The target was a FeoA-like domain-containing protein from Fusobacteriaceae, a member of a family associated with bacterial uptake of ferrous iron. The binding site lay mostly on loops, including the start of the chain, with a helix and parts of the strands alongside. The binder was a 118-residue nanobody.

Target sequence: MTPLVFAEQNKEFVIKEIKGRDKDKNRLTEKGFCIGNKICLLRDDQSNYIVKINDTKYVLNFGLANKIIIDNE

Starting nanobody: QWQLVESGGGLVQAGGSLRLSCTASGFTYSIDKGGWYRQTAGNEREWVAFIISNGRTNYADSVKGRFTISRDNAKNTVYLQMNSLKPEDTAVYYCAAKMSYDPDKKHWGQGTPVTVSS

This is the structural model for those sequences.
Amino acid sequence: MTPLVFAEQNKEFVIKEIKGRDKDKNRLTEKGFCIGNKICLLRDDQSNYIVKINDTKYVLNFGLANKIIIDNE
Amino acid sequence: QWQLVESGGGLVQAGGSLRLSCTASGFTYSIDKGGWYRQTAGNEREWVAFIISNGRTNYADSVKGRFTISRDNAKNTVYLQMNSLKPEDTAVYYCAAKMSYDPDKKHWGQGTPVTVSS
Repeated sequence: MTPLVFAEQNKEFVIKEIKGRDKDKNRLTEKGFCIGNKICLLRDDQSNYIVKINDTKYVLNFGLANKIIIDNE
Repeated sequence: QWQLVESGGGLVQAGGSLRLSCTASGFTYSIDKGGWYRQTAGNEREWVAFIISNGRTNYADSVKGRFTISRDNAKNTVYLQMNSLKPEDTAVYYCAAKMSYDPDKKHWGQGTPVTVSS
């Protein structure tokens, strides 16, 4: 397992865990960030993480991105 | 050509401390994000900690409060201070980094063995 924030860009991974408080988990789950879903980190700077899930792009701040744990590779 | 070079591994008794270092050697490009992984035989490599260029960090739950990741940008080096070591911390520790030149790829060191005896 690895954090999304430290993942290679433009590679597809599987979400393995969502960390943090229930409020943060609910916000992510409502947007489709669920365990088992595929996620791709498209662009990252220190503050903004552009990700793709189910052909939809989202912008996450560090706090939210930091809660997503993906499979290795 | 450049490489990530780990140092500081070894044998230590439970309750002891070690400091790992990881330096991007032979190149002038900066580490953008640095981190540590560890691996035991027959298991997948697991992340331990990471630090990003502005100094923000995160840790695996198993090491929170015991391990501290830090960086020295002038030396292009990332450190892992490991305190209150337990036998279950025994692993080969790998440095990983994303570099400023090509930040979408992750590079790996050779690994440094850490053994914590009871």

However plausible they look, the structures and binding effects here were all computed, not measured. Residues are numbered sequentially along each chain, without an antibody numbering scheme.

At the start, the nanobody surrounded target F6 with K33 from CDR1, Y37 from the framework, F50 from CDR2, and A96, K98 and K106 from CDR3. Binder K33 and K98 also formed salt bridges with target D44, while CDR2 reached target Q46, F62 and N66. Each mutant was built on the best design so far, the baseline, and compared with it.

R56L and K106L, placed together in the starting design, seemed unfavorable to predicted binding. In CDR2, leucine lay against target F62 as arginine had. In CDR3, L106 still touched target F6 and E8 but lacked lysine's hydrogen bond to the F6 backbone. A hydrocarbon side chain cannot donate that bond, which may explain the setback, although binder N54 also let go of target Q46.

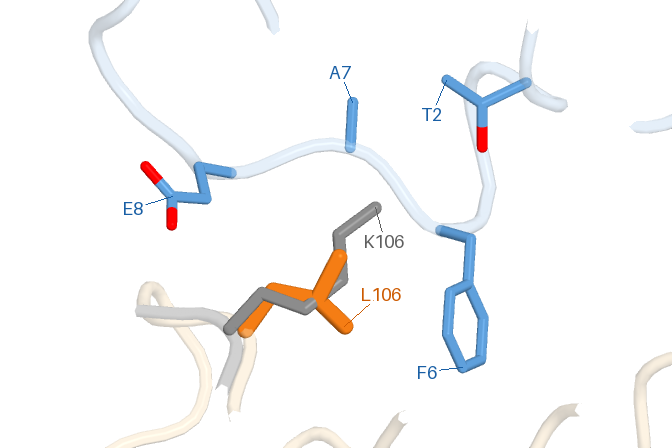
K106L beside target T2, F6, A7 and E8, with the old side chain in gray, the new one in orange and target residues in blue. Here and below, any dashes link polar atoms that lie close in one sampled model; the text goes by what most predictions agree on, which may be fewer bonds.

With G35M, S53H and K105N, affinity was expected to decrease. Methionine extended from CDR1 onto target P3 and F6, while binder Y37 lost its contact with F6, suggesting that the added bulk disturbed the existing fit. In CDR2, H53 rested on target Q46 without serine's hydrogen bond. Position 105 in CDR3 gave up only a faint contact with target E8.

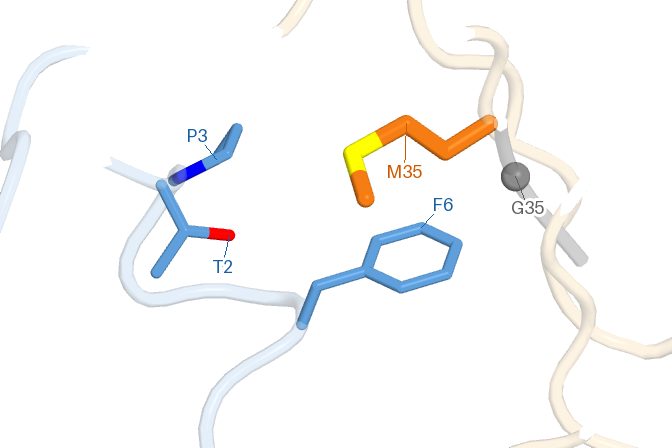
G35M with target T2, P3 and F6.

The verdict on N58H was diminished predicted affinity. Like asparagine, histidine can donate and accept hydrogen bonds, and this CDR2 residue still bonded to and touched target N66. Elsewhere, binder I52 left target F62 and binder N54 left target Q46, while CDR1 gained hydrogen bonds. This mixed picture offered no clear cause.

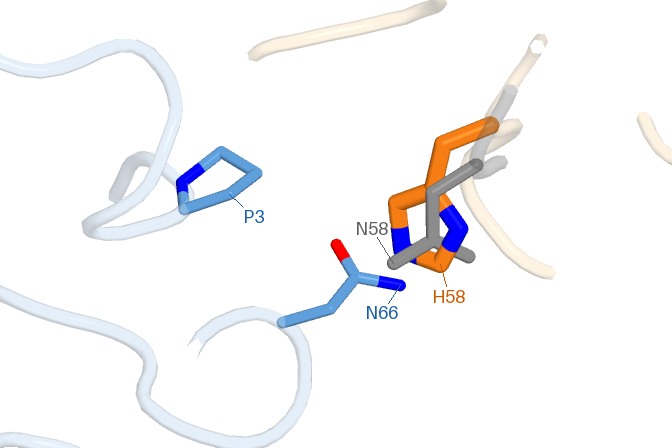
N58H with target P3 and N66.

Introducing S53T and D104E left the computed affinity about the same. Threonine traded a hydrogen bond to target Q46 for simple contact. In CDR3, the longer glutamate kept the backbone hydrogen bond with target Q9, leaned on that residue and reached target N10 with a new hydrogen bond. Exposed polar groups are already well served by water, so such a bond may add little.

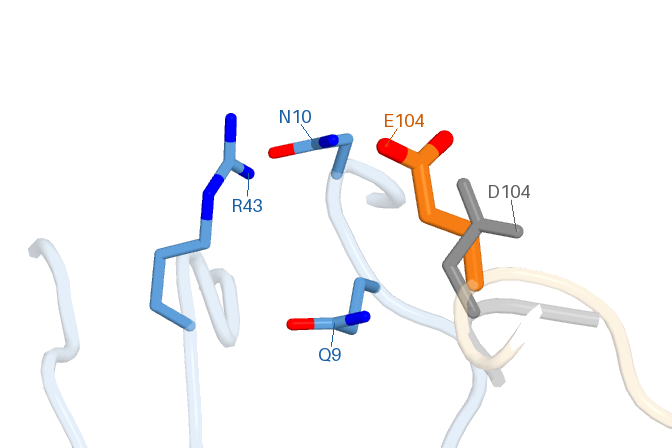
D104E with target Q9, N10 and R43.

R56N appeared inconsequential for modelled binding. The shorter, neutral asparagine still met target F62, so arginine's charge and reach looked dispensable. Binder S53 and N54 lost their hydrogen bonds to target Q46, and binder K33 gained one to the backbone of target V5.

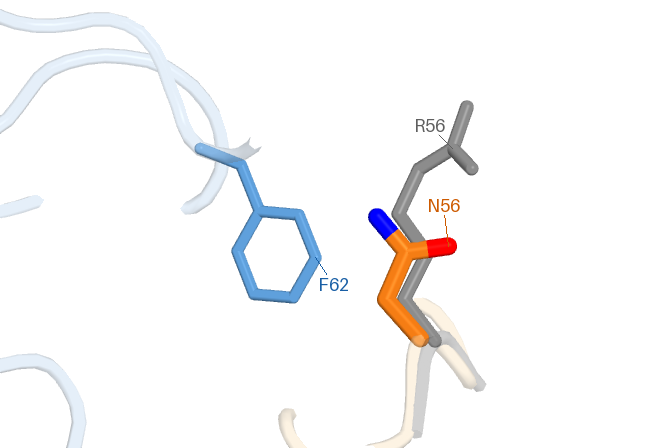
R56N beside target F62.

Given S100A and D104Y, both in CDR3, affinity was predicted to stay put. Neither serine nor alanine at 100 made lasting contact with the target. Tyrosine lay against target Q9 and N10, and the backbone hydrogen bond with Q9 passed from binder position 104 to P103. The loop apparently had more than one way to hold this edge.

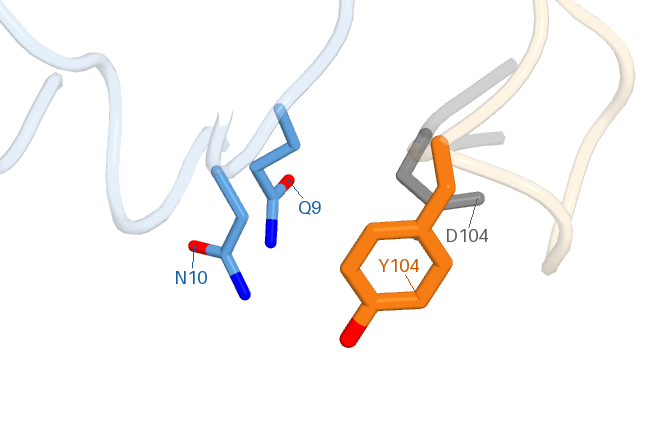
D104Y with target Q9 and N10.

For P103Y with D104T, the prediction was affinity retained from the baseline. Despite its size, Y103 only grazed target Q9 and D44. Threonine added contact with Q9 and preserved the backbone bond to it, an interaction that requires no particular side chain. Binder N54 lost its hold on target Q46.

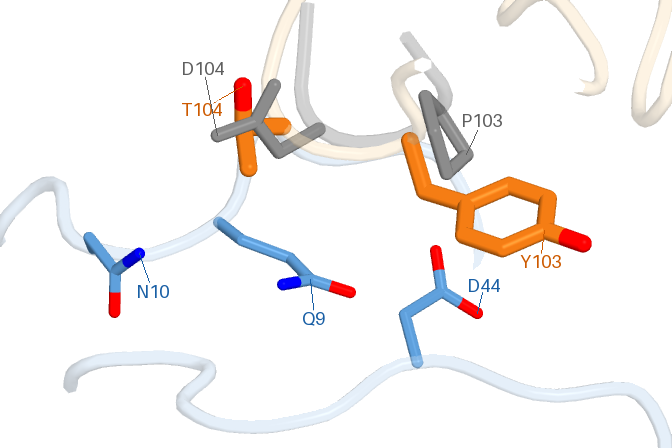
D104T and P103Y with target Q9, N10 and D44.

Introducing A96D sharply decreased predicted affinity. Alanine's methyl group had sat against the ring of target F6, and with aspartate the nanobody could not be placed reliably on the target. The likely reason was the cost of stripping water from a charged group to bury it beside a hydrophobic ring.

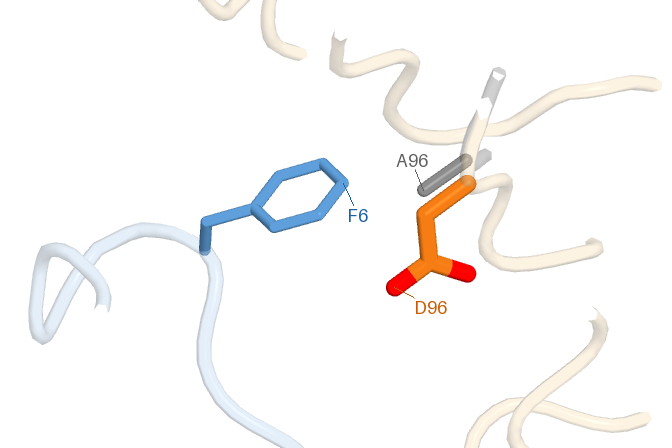
A96D and target F6.

The combination of G34T, G35I and K98T looked strongly unfavorable to computed binding, and it too gave no dependable bound structure. The CDR1 glycines had been at the fringe of target F6, where branched side chains may have crowded the interface or strained the backbone. Binder K98 had touched F6, bonded to the backbone of target A7 and paired with target D44. Any of these mutations could have contributed.

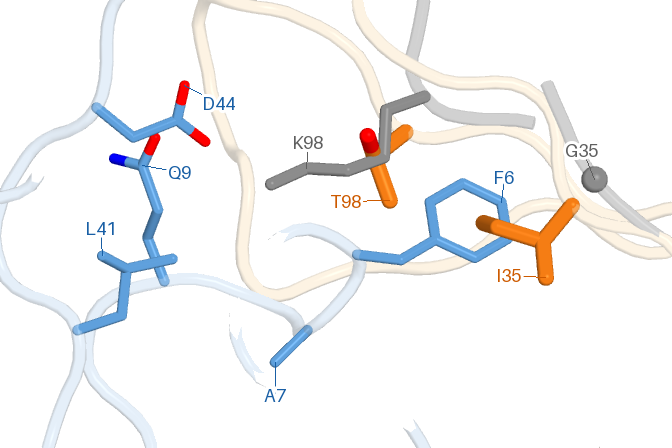
K98T and G35I, laid onto the earlier design's pose, with target F6, A7, Q9, L41 and D44.

In the case of G35L, F50Y and D104E, affinity was expected to fall steeply. Leucine reached target P3 and F6, much as methionine had, and again binder Y37 lost F6. Y50 kept target P3, V5 and F62 but also lost F6, and binder N58 no longer bonded to target N66. E104 met target Q9 and N10 without the backbone bond. Since D104E had been tolerated earlier, added bulk at 35 or the new hydroxyl at 50 seemed the likelier cause.

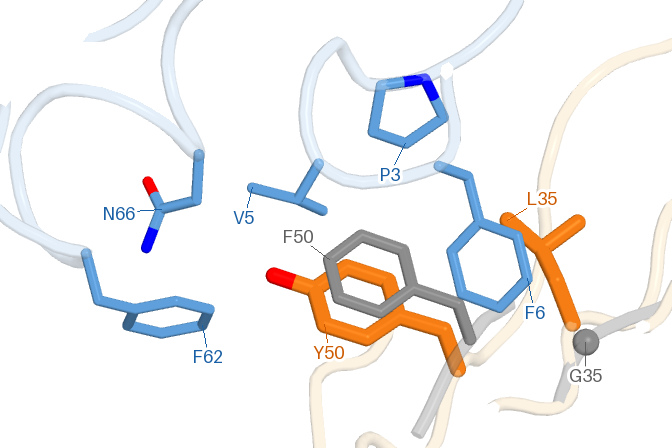
F50Y and G35L with target P3, V5, F6, F62 and N66.

The result for P103L with D104S was improved predicted affinity. Proline had only brushed target Q9, whereas leucine settled against target D44 and Q46. Serine kept the backbone bond with Q9 and added contact with it. Target Q46 also changed partners, from binder S53 and N54 to binder D32. Replacing a rigid proline and a charged neighbor may have let CDR3 fit more comfortably, though neither mutation was tested alone. This mutant replaced the starting design as the baseline.

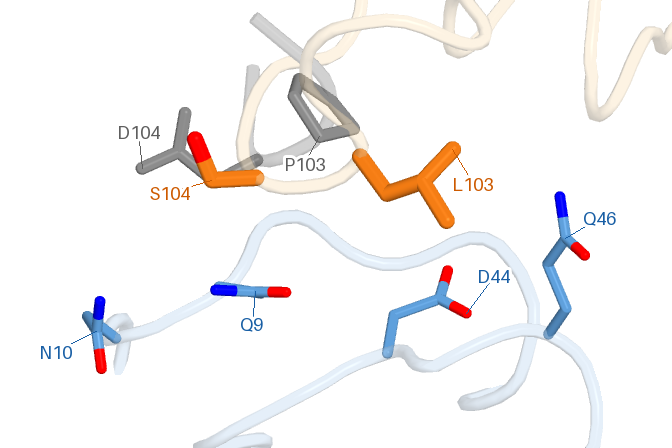
D104S and P103L with target Q9, N10, D44 and Q46.

Introducing G34Y, R56L and S104Q into that baseline decreased its modelled affinity. Y34 gained no real purchase on target F6, and L56 stayed on target F62. Q104 lost the backbone bond with target Q9 and only skimmed that loop. Binder K98 lost its salt bridge to target D44, while binder D32 came close to that same acidic residue. A looser CDR3 and charge repulsion were both plausible costs.

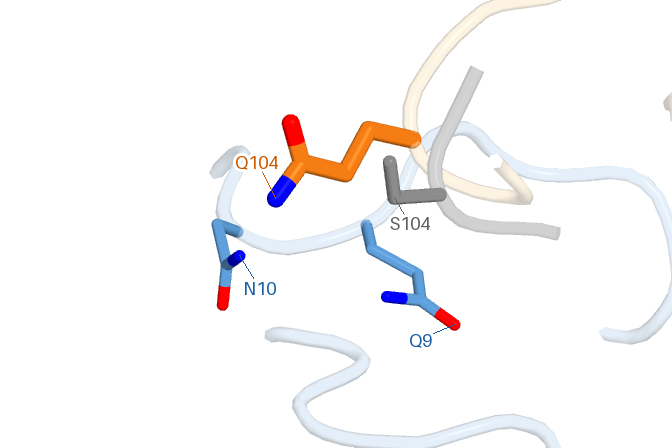
S104Q with target Q9 and N10.

T57Y, placed in the baseline, seemed favorable to predicted binding and was carried forward. Neither residue at this CDR2 position held any steady contact with the target, so the benefit was presumably indirect. Binder K33 went from resting on target V5 and Y49 to hydrogen bonding with the V5 backbone and Y49. Binder I52 gained contact with target Q46, while binder N58 no longer packed against target N66. The contacts did not reveal how tyrosine brought this about.

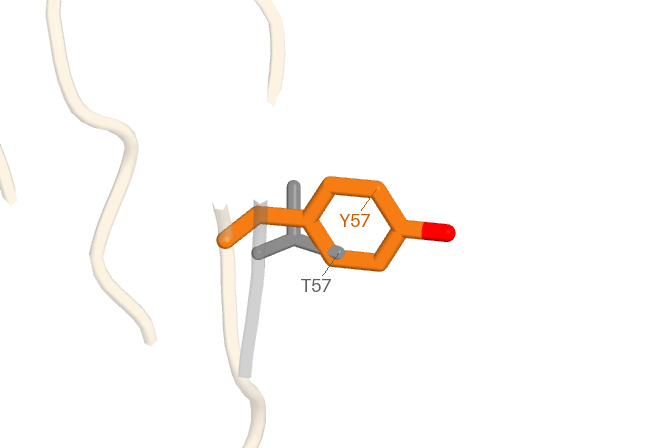
T57Y, with no target residue close enough to be drawn.

With S53R and L103F, affinity was predicted to drop. In the baseline containing Y57, binder S53 again hydrogen bonded to target Q46, and L103 made only glancing contacts. Arginine touched Q46 without that bond, and phenylalanine merely brushed target Q9 and D44. Binder S104 lost its packing on Q9, and binder W47 its backbone bond with target M1. Those losses may have outweighed the contacts gained elsewhere.

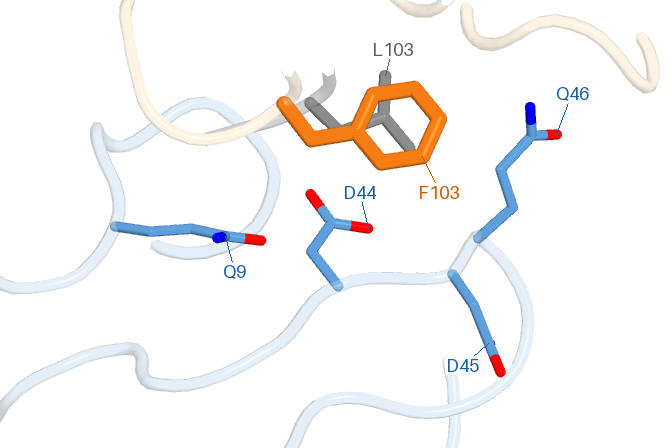
L103F with target Q9, D44, D45 and Q46.

For S53L with R56N, computed affinity was roughly retained, and the baseline stood. Leucine gave up the hydrogen bond to target Q46 and hardly touched it, while asparagine again kept contact with target F62. Binder L103 picked up target D45. As with S53T, serine's hydrogen bond looked expendable.

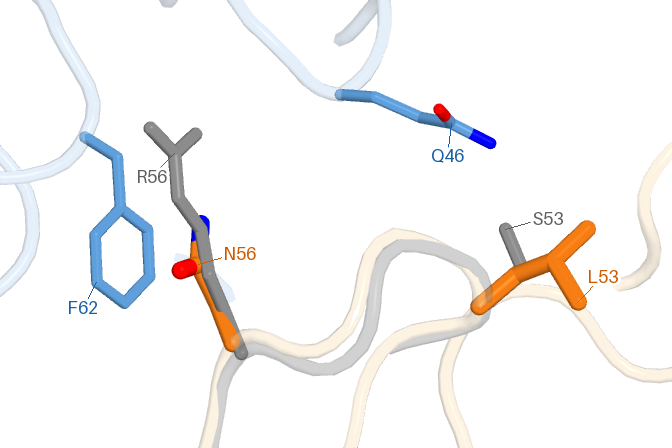
R56N and S53L with target Q46 and F62.

Introducing A96W greatly decreased predicted affinity. Tryptophan still touched target F6, but binder K106 lost both its contact with F6 and its hydrogen bond to that residue's backbone. The backbone bond between binder W47 and target M1 went too. Taken with A96D, this suggested a tight space that suited a methyl group and tolerated neither charge nor bulk.

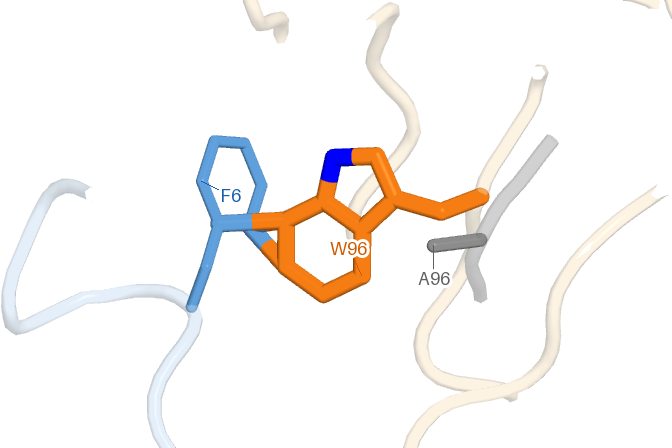
A96W beside target F6.

Together, S53L, K98L and S104T appeared favorable to modelled binding, and this mutant became the baseline. L98 gave up the salt bridge with target D44 and the bond to target A7, but lay against target F6 and E8. Leucine may suit the ring's surroundings better than a charged lysine, particularly with binder K33 still paired to D44. L53 rested on target Q46, and T104 on target Q9 and N10, as the backbone bond with Q9 moved to binder L103. Binder W47 also joined the residues around F6. No single mutation could be given the credit.

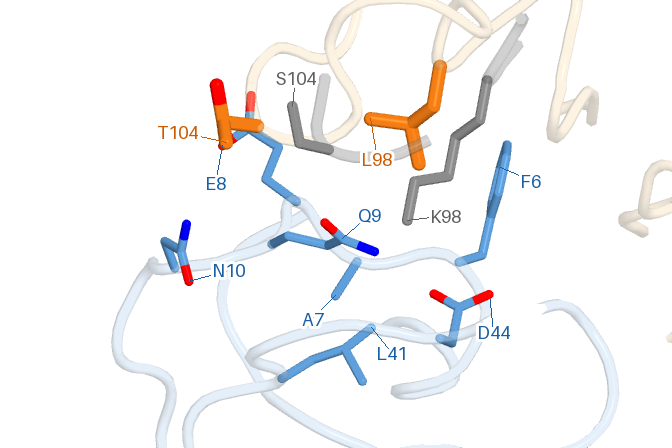
K98L and S104T with target F6, A7, E8, Q9, N10, L41 and D44.

That mutant was the best design overall, with far better predicted binding than the start and a confidently modelled interface. Relative to the starting nanobody, it carried S53L, T57Y, K98L, P103L and D104T.

Final nanobody: QWQLVESGGGLVQAGGSLRLSCTASGFTYSIDKGGWYRQTAGNEREWVAFIILNGRYNYADSVKGRFTISRDNAKNTVYLQMNSLKPEDTAVYYCAALMSYDLTKKHWGQGTPVTVSS

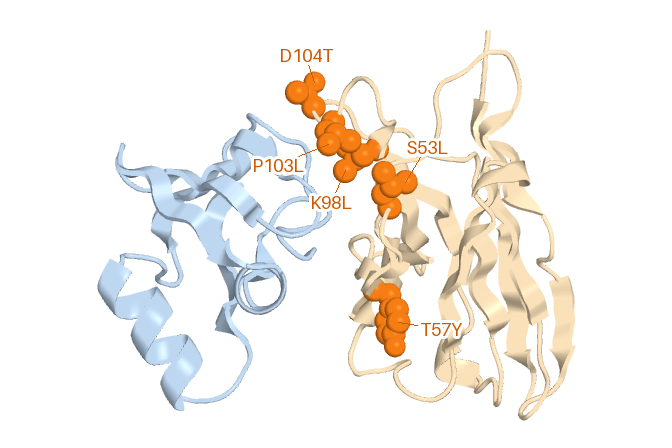
The whole final complex, with the target in pale blue, the binder in pale orange and side chains that differ from the start as orange spheres.

Above all, the predictions favored a snug, largely hydrophobic pocket for target F6, lined by binder Y37, W47, F50, A96 and L98. Polar groups held the rim: binder K33 paired with target D44, binder K106 bonded to the F6 backbone and paired with target E73, binder N58 bonded to target N66, and binder D61 paired with target K19. Along target Q9, the favored CDR3 had leucine at 103 and a small serine or threonine at 104, with a backbone hydrogen bond from either position. In CDR2, tyrosine at 57 helped without direct contact, 53 accepted serine, threonine or leucine, and 56 accepted arginine or asparagine.

The clearest things to avoid, by these predictions, were charge or bulk at binder position 96. Histidine at 58 also lost ground, as did every mutant that enlarged G34 or G35 or replaced F50 or K106, although those mutations always came with others. Throughout, the favored designs left room for target F6 and kept the aromatic residues around it in place.